# Mutational analysis of a minibinder against a bacterial protein

The target was a bacterial pyridoxamine 5'-phosphate oxidase N-terminal domain-containing protein.

Target sequence: MSEELKRQILSYIEGHNTMTLGTSHGDVPWAATVFYASDGLRLYFFSAPDSRHCQNLAANPRVAVTVQEDYRDWRRIKGIQLEGKVVAVDSLVEKGKAMIVYARKYPEVMKIFTNPASGLLYQAFLKVKFYCVVPERIFYIDNEQGFGKRQELMIRESTV

Starting binder sequence: MLKSLEELLDEVAKERGKPKDNPEVKKQAYAKAIEQLVEELGDKLSTEELTEAFAKVVEDNPEASKKVQEELDK

A model of the two together, with the target as the first chain:
Amino acid sequence: MSEELKRQILSYIEGHNTMTLGTSHGDVPWAATVFYASDGLRLYFFSAPDSRHCQNLAANPRVAVTVQEDYRDWRRIKGIQLEGKVVAVDSLVEKGKAMIVYARKYPEVMKIFTNPASGLLYQAFLKVKFYCVVPERIFYIDNEQGFGKRQELMIRESTV
Amino acid sequence: MLKSLEELLDEVAKERGKPKDNPEVKKQAYAKAIEQLVEELGDKLSTEELTEAFAKVVEDNPEASKKVQEELDK
């Protein structure tokens, strides 16, 4: 397994802010873009549980994810494509970790969420839950390294 | 200065006009606890060390720790 490929993937994930979640209900796909903060290959996000993507994930935790920029020049395209599962972050300690990871990346956002004077944003924070994307297969695309190539990082199955 | 979890619960409860055991009060108090840990210690501690510090804050409040372990999710 290439440690260089893992480093490139981690660097790309850490250098970006939004991901697009591909979810489904039956055969009906849905795409939703969310902010994330990462810890290694784990991608944390928060959303209202009644959002369409969270309702889909409650019924079927399988997810596809892309992380990419809006490239004008196709020869410079880079990005992450992955598949995996979304788990709800339910324990207080794991919620704390998710909030710590998020607060380190977006400290100004946490100040808004904890300030009652922020109004609607304060109220929105009361309604959200944290979720974690747990990747099962990850591909790195970098057209500067080889047009059309996808490099797969093999993720070893972890045991408890 | 780092406030204790009990101090934060008192402050948020007063702010919201609700009892300390209210789920919204707890959520905001925990968010404030994390905000202060990251602000005061984020440059000095890793994410794992900050998580351990937060876990210790929860454990050192026996009522909150017991409630959390019994709390499934809301």
């Amino acid at each position: 397994m290439s440690e260089e490929l893992k480093r490139q993937i981690l660097s790309y994930i850490e250098g970006h802010n939004t991901m697009t979640l591909g979810t489904s209900h039956g055969d009906v796909p849905w795409a939703a873009t969310v902010f994330y903060a990462s810890d290694g290959l784990r991608l944390y996000f928060f959303s209202a549980p009644d959002s369409r993507h969270c309702q889909n994930l409650a019924a079927n935790p399988r997810v596809a994810v892309t992380v990419q920029e809006d490239y004008r020049d196709w020869r410079r395209i880079k990005g992450i494509q992955l598949e995996g599962k979304v788990v709800a972050v339910d324990s207080l300690v794991e919620k704390g970790k998710a909030m710590i990871v998020y607060a380190r990346k977006y400290p100004e956002v946490m100040k808004i969420f904890t300030n009652p004077a922020s109004g609607l944003l304060y109220q929105a924070f009361l309604k959200v839950k944290f979720y974690c994307v747990v990747p099962e297969r990850i591909f790195y695309i970098d057209n500067e390294q080889g047009f059309g190539k996808r490099q797969e990082l093999m993720i070893r199955e972890s045991t408890v | 200065m780092l406030k204790s979890l009990e101090e934060l619960l008192d402050e948020v409860a007063k702010e919201r006009g609700k009892p300390k055991d209210n789920p919204e009060v707890k959520k905001q108090a925990y968010a404030k606890a994390i905000e202060q840990l990251v602000e005061e210690l984020g440059d000095k501690l890793s994410t794992e060390e900050l998580t351990e510090a937060f876990a210790k804050v929860v454990e050192d409040n026996p009522e909150a720790s017991k409630k959390v372990q019994e709390e499934l999710d809301k």

All structures and binding outcomes below are in silico predictions from a model of the interface, not measurements.

1. Carrying A31→T + L50→I + K74→Y, the binder was predicted to bind far worse than the starting design, which remained the current lead. Binder A31 had rested against target F125, and binder L50 against target I100 and R104, while the binder's terminal K74 had no stable partner. The variant could not be placed reliably on the target. β-branched side chains may have fitted poorly at the two packed helical sites, but no mutation could be blamed individually.

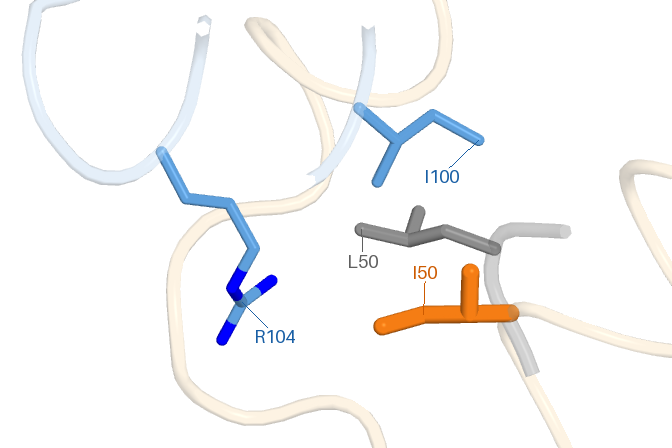
L50→I near target I100 and R104, with the variant overlaid on the earlier pose, the old side chain in gray, the new one in orange and target residues in blue. The close-ups each come from a single predicted structure, whose polar contacts are dashed; only those that persist from model to model count as bonds in the text.

2. There was reason to expect that F54→M + V68→E made binding much weaker, and the pair was dropped. In binder helix 3, F54 had covered target L92 and G96, whereas methionine only grazed target I100. In helix 4, binder E68 engaged target L92 more fully than valine had. Losing a broad ring over the glycine and bringing a charge against a leucine were both plausible costs.

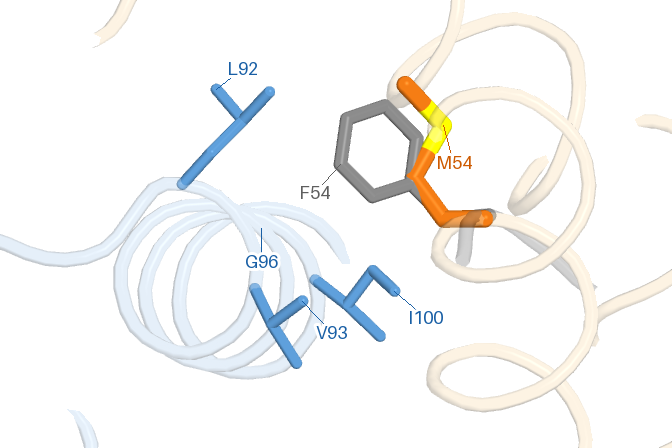
F54→M with target L92, V93, G96 and I100.

3. T51→I + D73→S merited attention because it impaired predicted binding, leaving the current lead in place. Binder I51 kept threonine's contact with target K97 and added target I100, while binder position 73 had no consistent partner before or after. These contacts did not explain the decline.

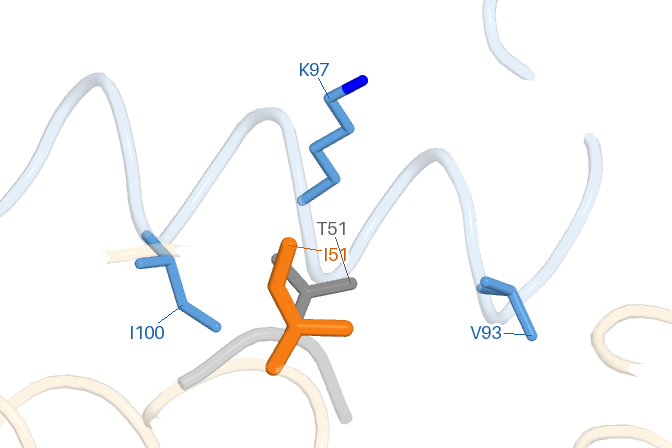
T51→I with target V93, K97 and I100.

4. With V38→K + L45→K + D73→S, the binder was modelled as binding far worse than the current lead and was set aside. Binder V38 had sat against target I100, A103 and R104, and the backbone of binder L45 had hydrogen-bonded to that arginine. No dependable complex emerged. Two lysines near a positive, partly nonpolar patch may have caused both repulsion and unfavorable burial of charge.

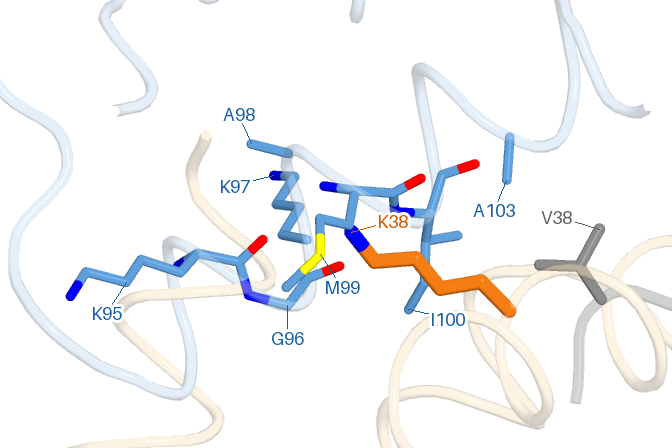
V38→K, overlaid on the earlier pose, with target K95 to I100 and A103.

5. E24→F + K27→G was expected to strengthen binding, and this design became the current lead. In binder helix 2, E24 had touched only target L126, whereas F24 lay against target Y122, Q123 and L126. Removing binder K27 sacrificed hydrogen bonds to the backbone of target F125, L126 and V128, but the backbones of both new residues bonded to target Y122. Binder Y30 also gained bonds to the backbone of target L92 and G96. The benefit could have come from wider packing or from a shift in how the helix sat.

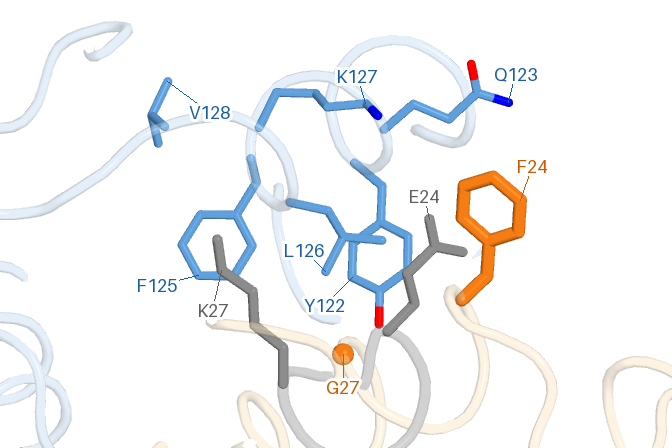
E24→F + K27→G with target Y122, Q123 and F125 to V128.

6. T47→D + A55→K was of interest because it sharply reduced predicted binding, and it was not retained. Binder D47 replaced a hydrogen bond to target R104 with a salt bridge, and binder K55 met target V93 as alanine had. Farther away, binder F24 lost its contacts with target Y122 and Q123. A long, charged residue against valine may have displaced the binder, outweighing any value of the ion pair.

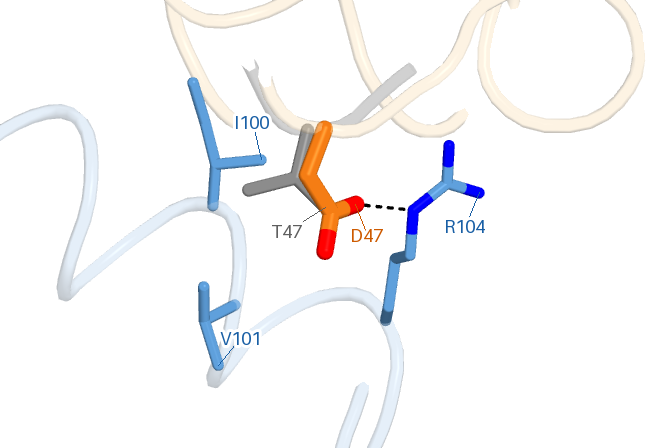
T47→D with target I100, V101 and R104.

7. Bearing S46→L + L72→E, the binder was predicted to bind far worse than the current lead, which stood. Binder loop residue S46 had only brushed target R104, and the backbone of binder L72 had hydrogen-bonded to target K129. The variant's position on the target was uncertain, and these modest earlier contacts left the size of the loss unexplained.

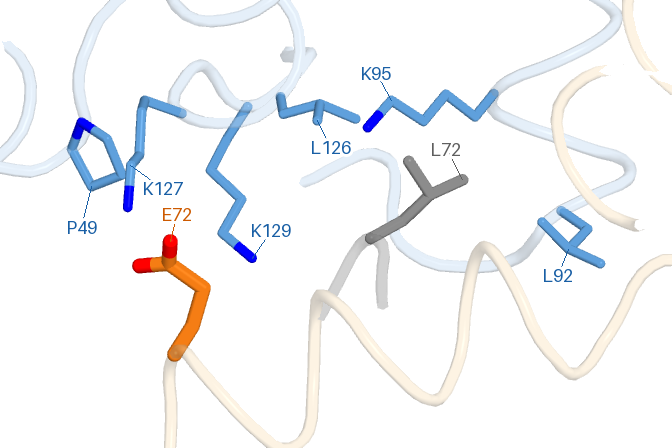
L72→E, overlaid on the earlier pose, with target P49, L92, K95, L126, K127 and K129.

8. The calculations gave reason to expect much weaker binding from E35→R + E48→M, so neither mutation was kept. Binder R35 preserved a hydrogen bond to target T114 but lay against target K111 instead of M110. Binder M48 lost the salt bridge that glutamate had made with target K97. Removing two acids near target lysines probably worsened the charge match, although arginine's move away from the methionine could also have mattered.

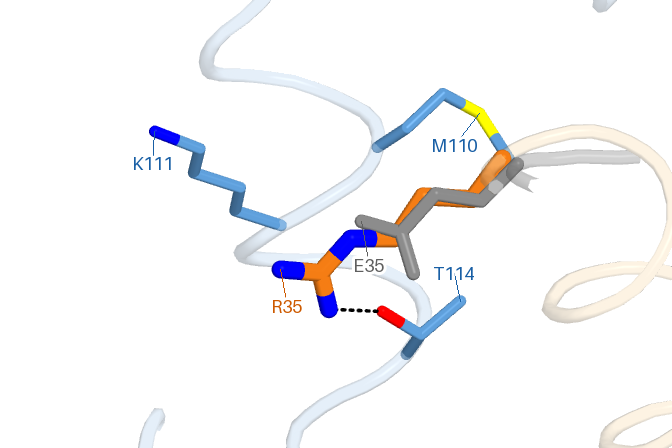
E35→R with target M110, K111 and T114.

9. Q28→Y + A29→Y was worth examining because it left predicted binding about the same, and the current lead was kept. Binder Y28 maintained a hydrogen bond to the backbone of target T114 and settled against target T114 and Y122, while binder Y29 found no lasting partner. Binder F24 and Y30 lost hydrogen bonds, which may have offset the added packing.

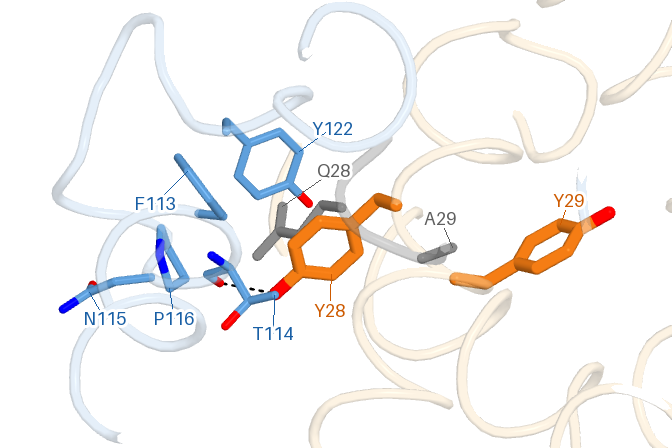
Q28→Y + A29→Y with target F113 to P116 and Y122.

10. Carrying Y30→Q + L72→E, the binder was computed to bind worse than the current lead and went no further. Binder Q30 still touched target L92, but lacked tyrosine's contact with target M99 and its bonds to the target backbone. Binder E72 lost the backbone bond to target K129, and binder F24 parted from target Y122 and Q123. The result was consistent with a need for a ring at position 30, without isolating it.

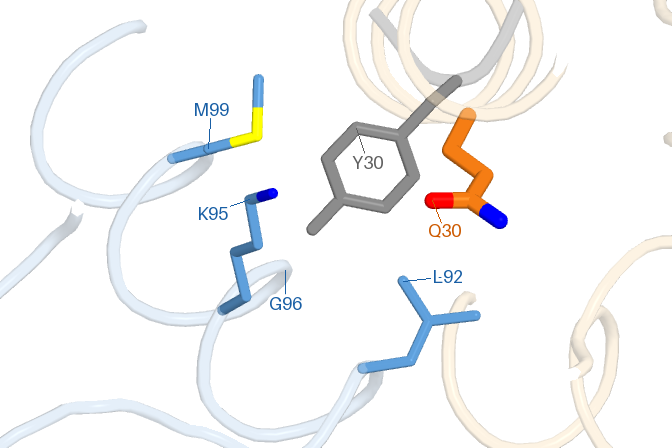
Y30→Q with target L92, K95, G96 and M99.

11. There was reason to expect that Y30→F + E35→K made binding much stronger, and both mutations entered the current lead. Binder F30 gave up tyrosine's hydrogen bonds and nestled against target L92, K95, G96 and M99. Binder K35 lost a hydrogen bond to target T114 but still lay along target M110 and T114, presumably through its aliphatic stem. Binder F54 gained contact with target L92, and binder D73 formed a salt bridge with target K95. Removing the hydroxyl may have let the ring seat better, though the two mutations' shares were not separated.

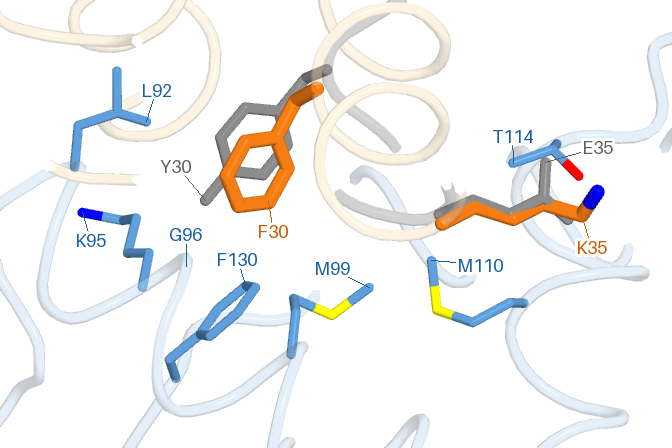
Y30→F + E35→K with target L92, K95, G96, M99, M110, T114 and F130.

12. Q28→Y + F54→N deserved a look because it greatly impaired modelled binding, and it was discarded. Binder Y28 again met target T114 and Y122. Binder F54 had pressed against target L92, V93 and G96, which the small, polar asparagine scarcely reached, and binder E48 lost its salt bridge to target K97. Since Y28 had been tolerated in design 9, loss of the phenyl ring was the likelier cause, in agreement with design 2.

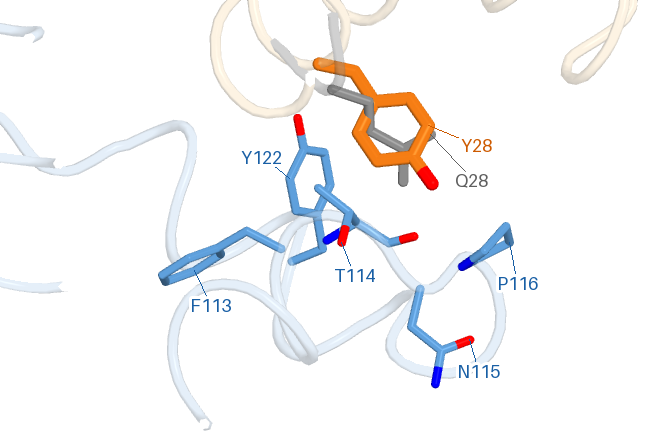
Q28→Y with target F113 to P116 and Y122.

13. With P23→A + F24→Y, the binder was predicted to bind much like the current lead, which it did not replace. Binder position 23 remained at the fringe of target L126, and binder Y24 reproduced phenylalanine's contacts with target Y122, Q123 and L126. The extra hydroxyl appeared to contribute little.

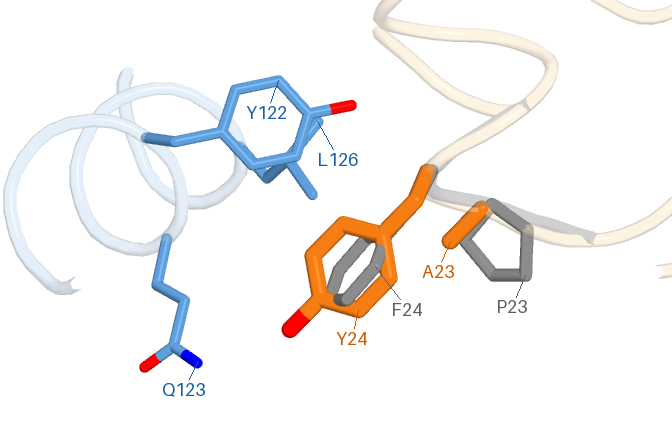
P23→A + F24→Y with target Y122, Q123 and L126.

14. Q28→F + I34→Q was expected to weaken binding greatly and was not carried forward. Binder F28 lay against target T114, P116 and Y122. Binder I34 had occupied a nonpolar patch formed by target G96, M99, I100 and M110; glutamine hydrogen-bonded to the glycine's backbone but packed only against the methionines. Binder F30 also withdrew from target K95 and G96. As position 28 had accepted a ring before, an amide in this hydrophobic site was the more probable cause.

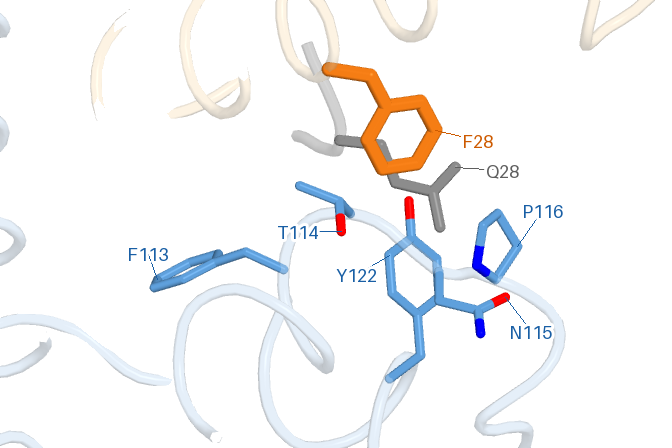
Q28→F with target F113 to P116 and Y122.

15. Q28→M + K32→G was of interest because it scarcely moved predicted binding, and the current lead stayed. Binder M28 kept glutamine's contacts with target Y122 and added target P116, whereas binder G32 surrendered most of lysine's contact with target T114. Either both effects were small or they cancelled.

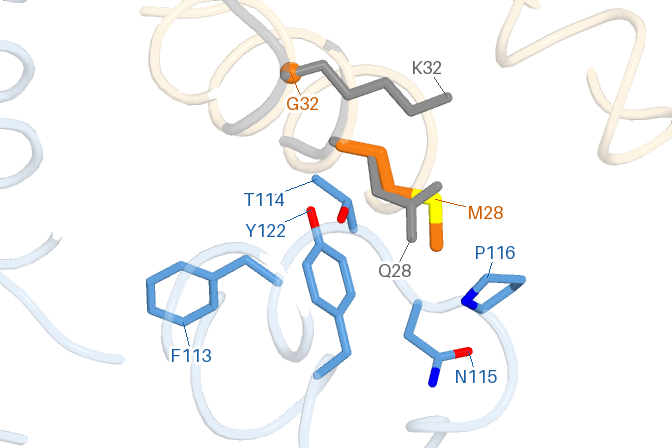
Q28→M + K32→G with target F113 to P116 and Y122.

16. Bearing L72→I + D73→K, the binder was computed to bind far worse than the current lead and was rejected. Binder L72 had leaned on target K95 and binder D73 had formed a salt bridge with it, but neither replacement held a stable contact. Binder F30 also lost target K95 and G96. Reversing the charge beside that lysine, perhaps together with isoleucine's lower helix propensity, plausibly loosened the end of helix 4.

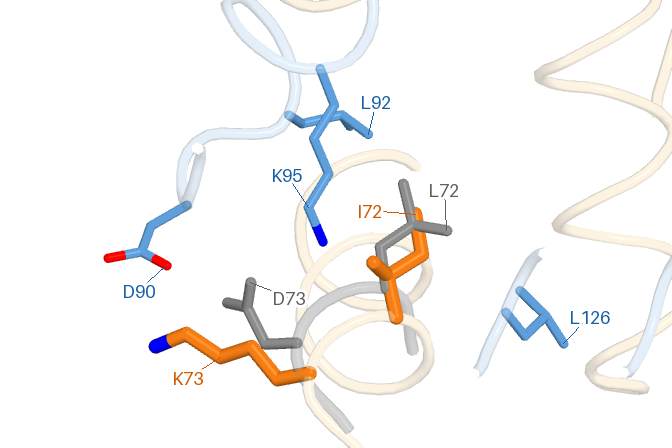
L72→I + D73→K with target D90, L92, K95 and L126.

17. The calculations gave reason to expect stronger binding from F24→E + G27→K + V38→L, and this design became the current lead. Two of the mutations restored starting residues. Binder E24 hydrogen-bonded to target Y122 while touching it and target L126, and binder K27 bonded to the backbone of that leucine. Binder L38 only skimmed target I100, A103, R104 and M110. Elsewhere, binder F30 reached target F130, binder A31 met target F125, and binder Q28 bonded to the backbone of target F113. The best residues at 24 and 27 may have depended on the mutations adopted since design 5, or L38 may have reseated the helix.

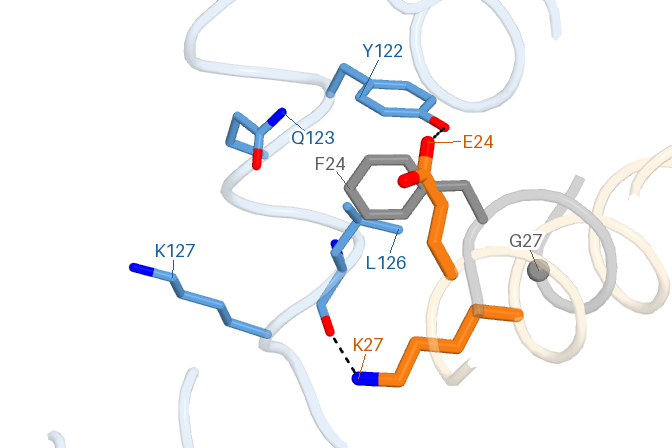
F24→E + G27→K with target Y122, Q123, L126 and K127.

Design 17 was the best overall, with a confidently modelled interface and predicted binding far better than that of the starting binder. Its net mutations were Y30→F + E35→K + V38→L.

Final binder sequence: MLKSLEELLDEVAKERGKPKDNPEVKKQAFAKAIKQLLEELGDKLSTEELTEAFAKVVEDNPEASKKVQEELDK

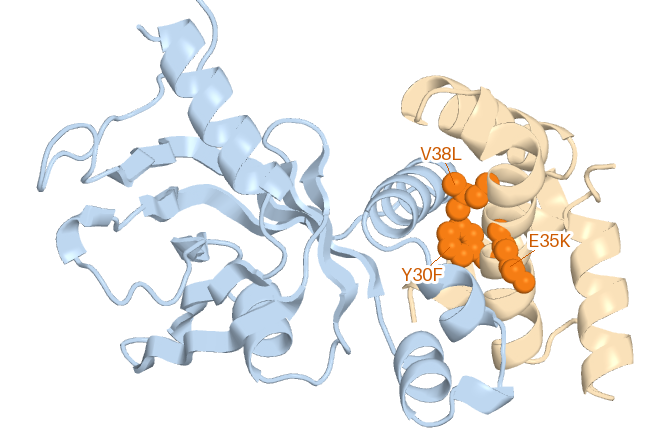
The final complex, with the target in pale blue, the binder in pale orange and side chains that differ from the start as orange spheres.

Taken together, the predictions favored a hydrophobic binder face over the target helix bearing L92, V93, G96, M99 and I100. Its center comprised phenylalanines at binder positions 30 and 54 and an aliphatic residue at 34, flanked by L50, A55, V58 and V68. The best design also placed lysine at binder position 35, along target M110 and T114, leucine at binder position 38, and the binder's small A31 against target F125. Around this core, the favored designs paired binder D73 with target K95 and held target R104 through binder T47 and the backbones of binder G42 and L45.

The region facing target Y122 and L126 was more permissive, accepting glutamate or an aromatic residue at binder position 24, lysine or glycine at 27, and glutamine, tyrosine or methionine at 28. The predictions disfavored designs with amides at binder positions 30, 34 or 54, methionine at 54, charges at 38, 45, 55, 68 or 72, or loss of the acids at 48 and 73. Because mutations were always made in groups, each preference remained an inference, but preserving close nonpolar packing generally served predicted binding better than adding a hydrogen bond or salt bridge at its expense.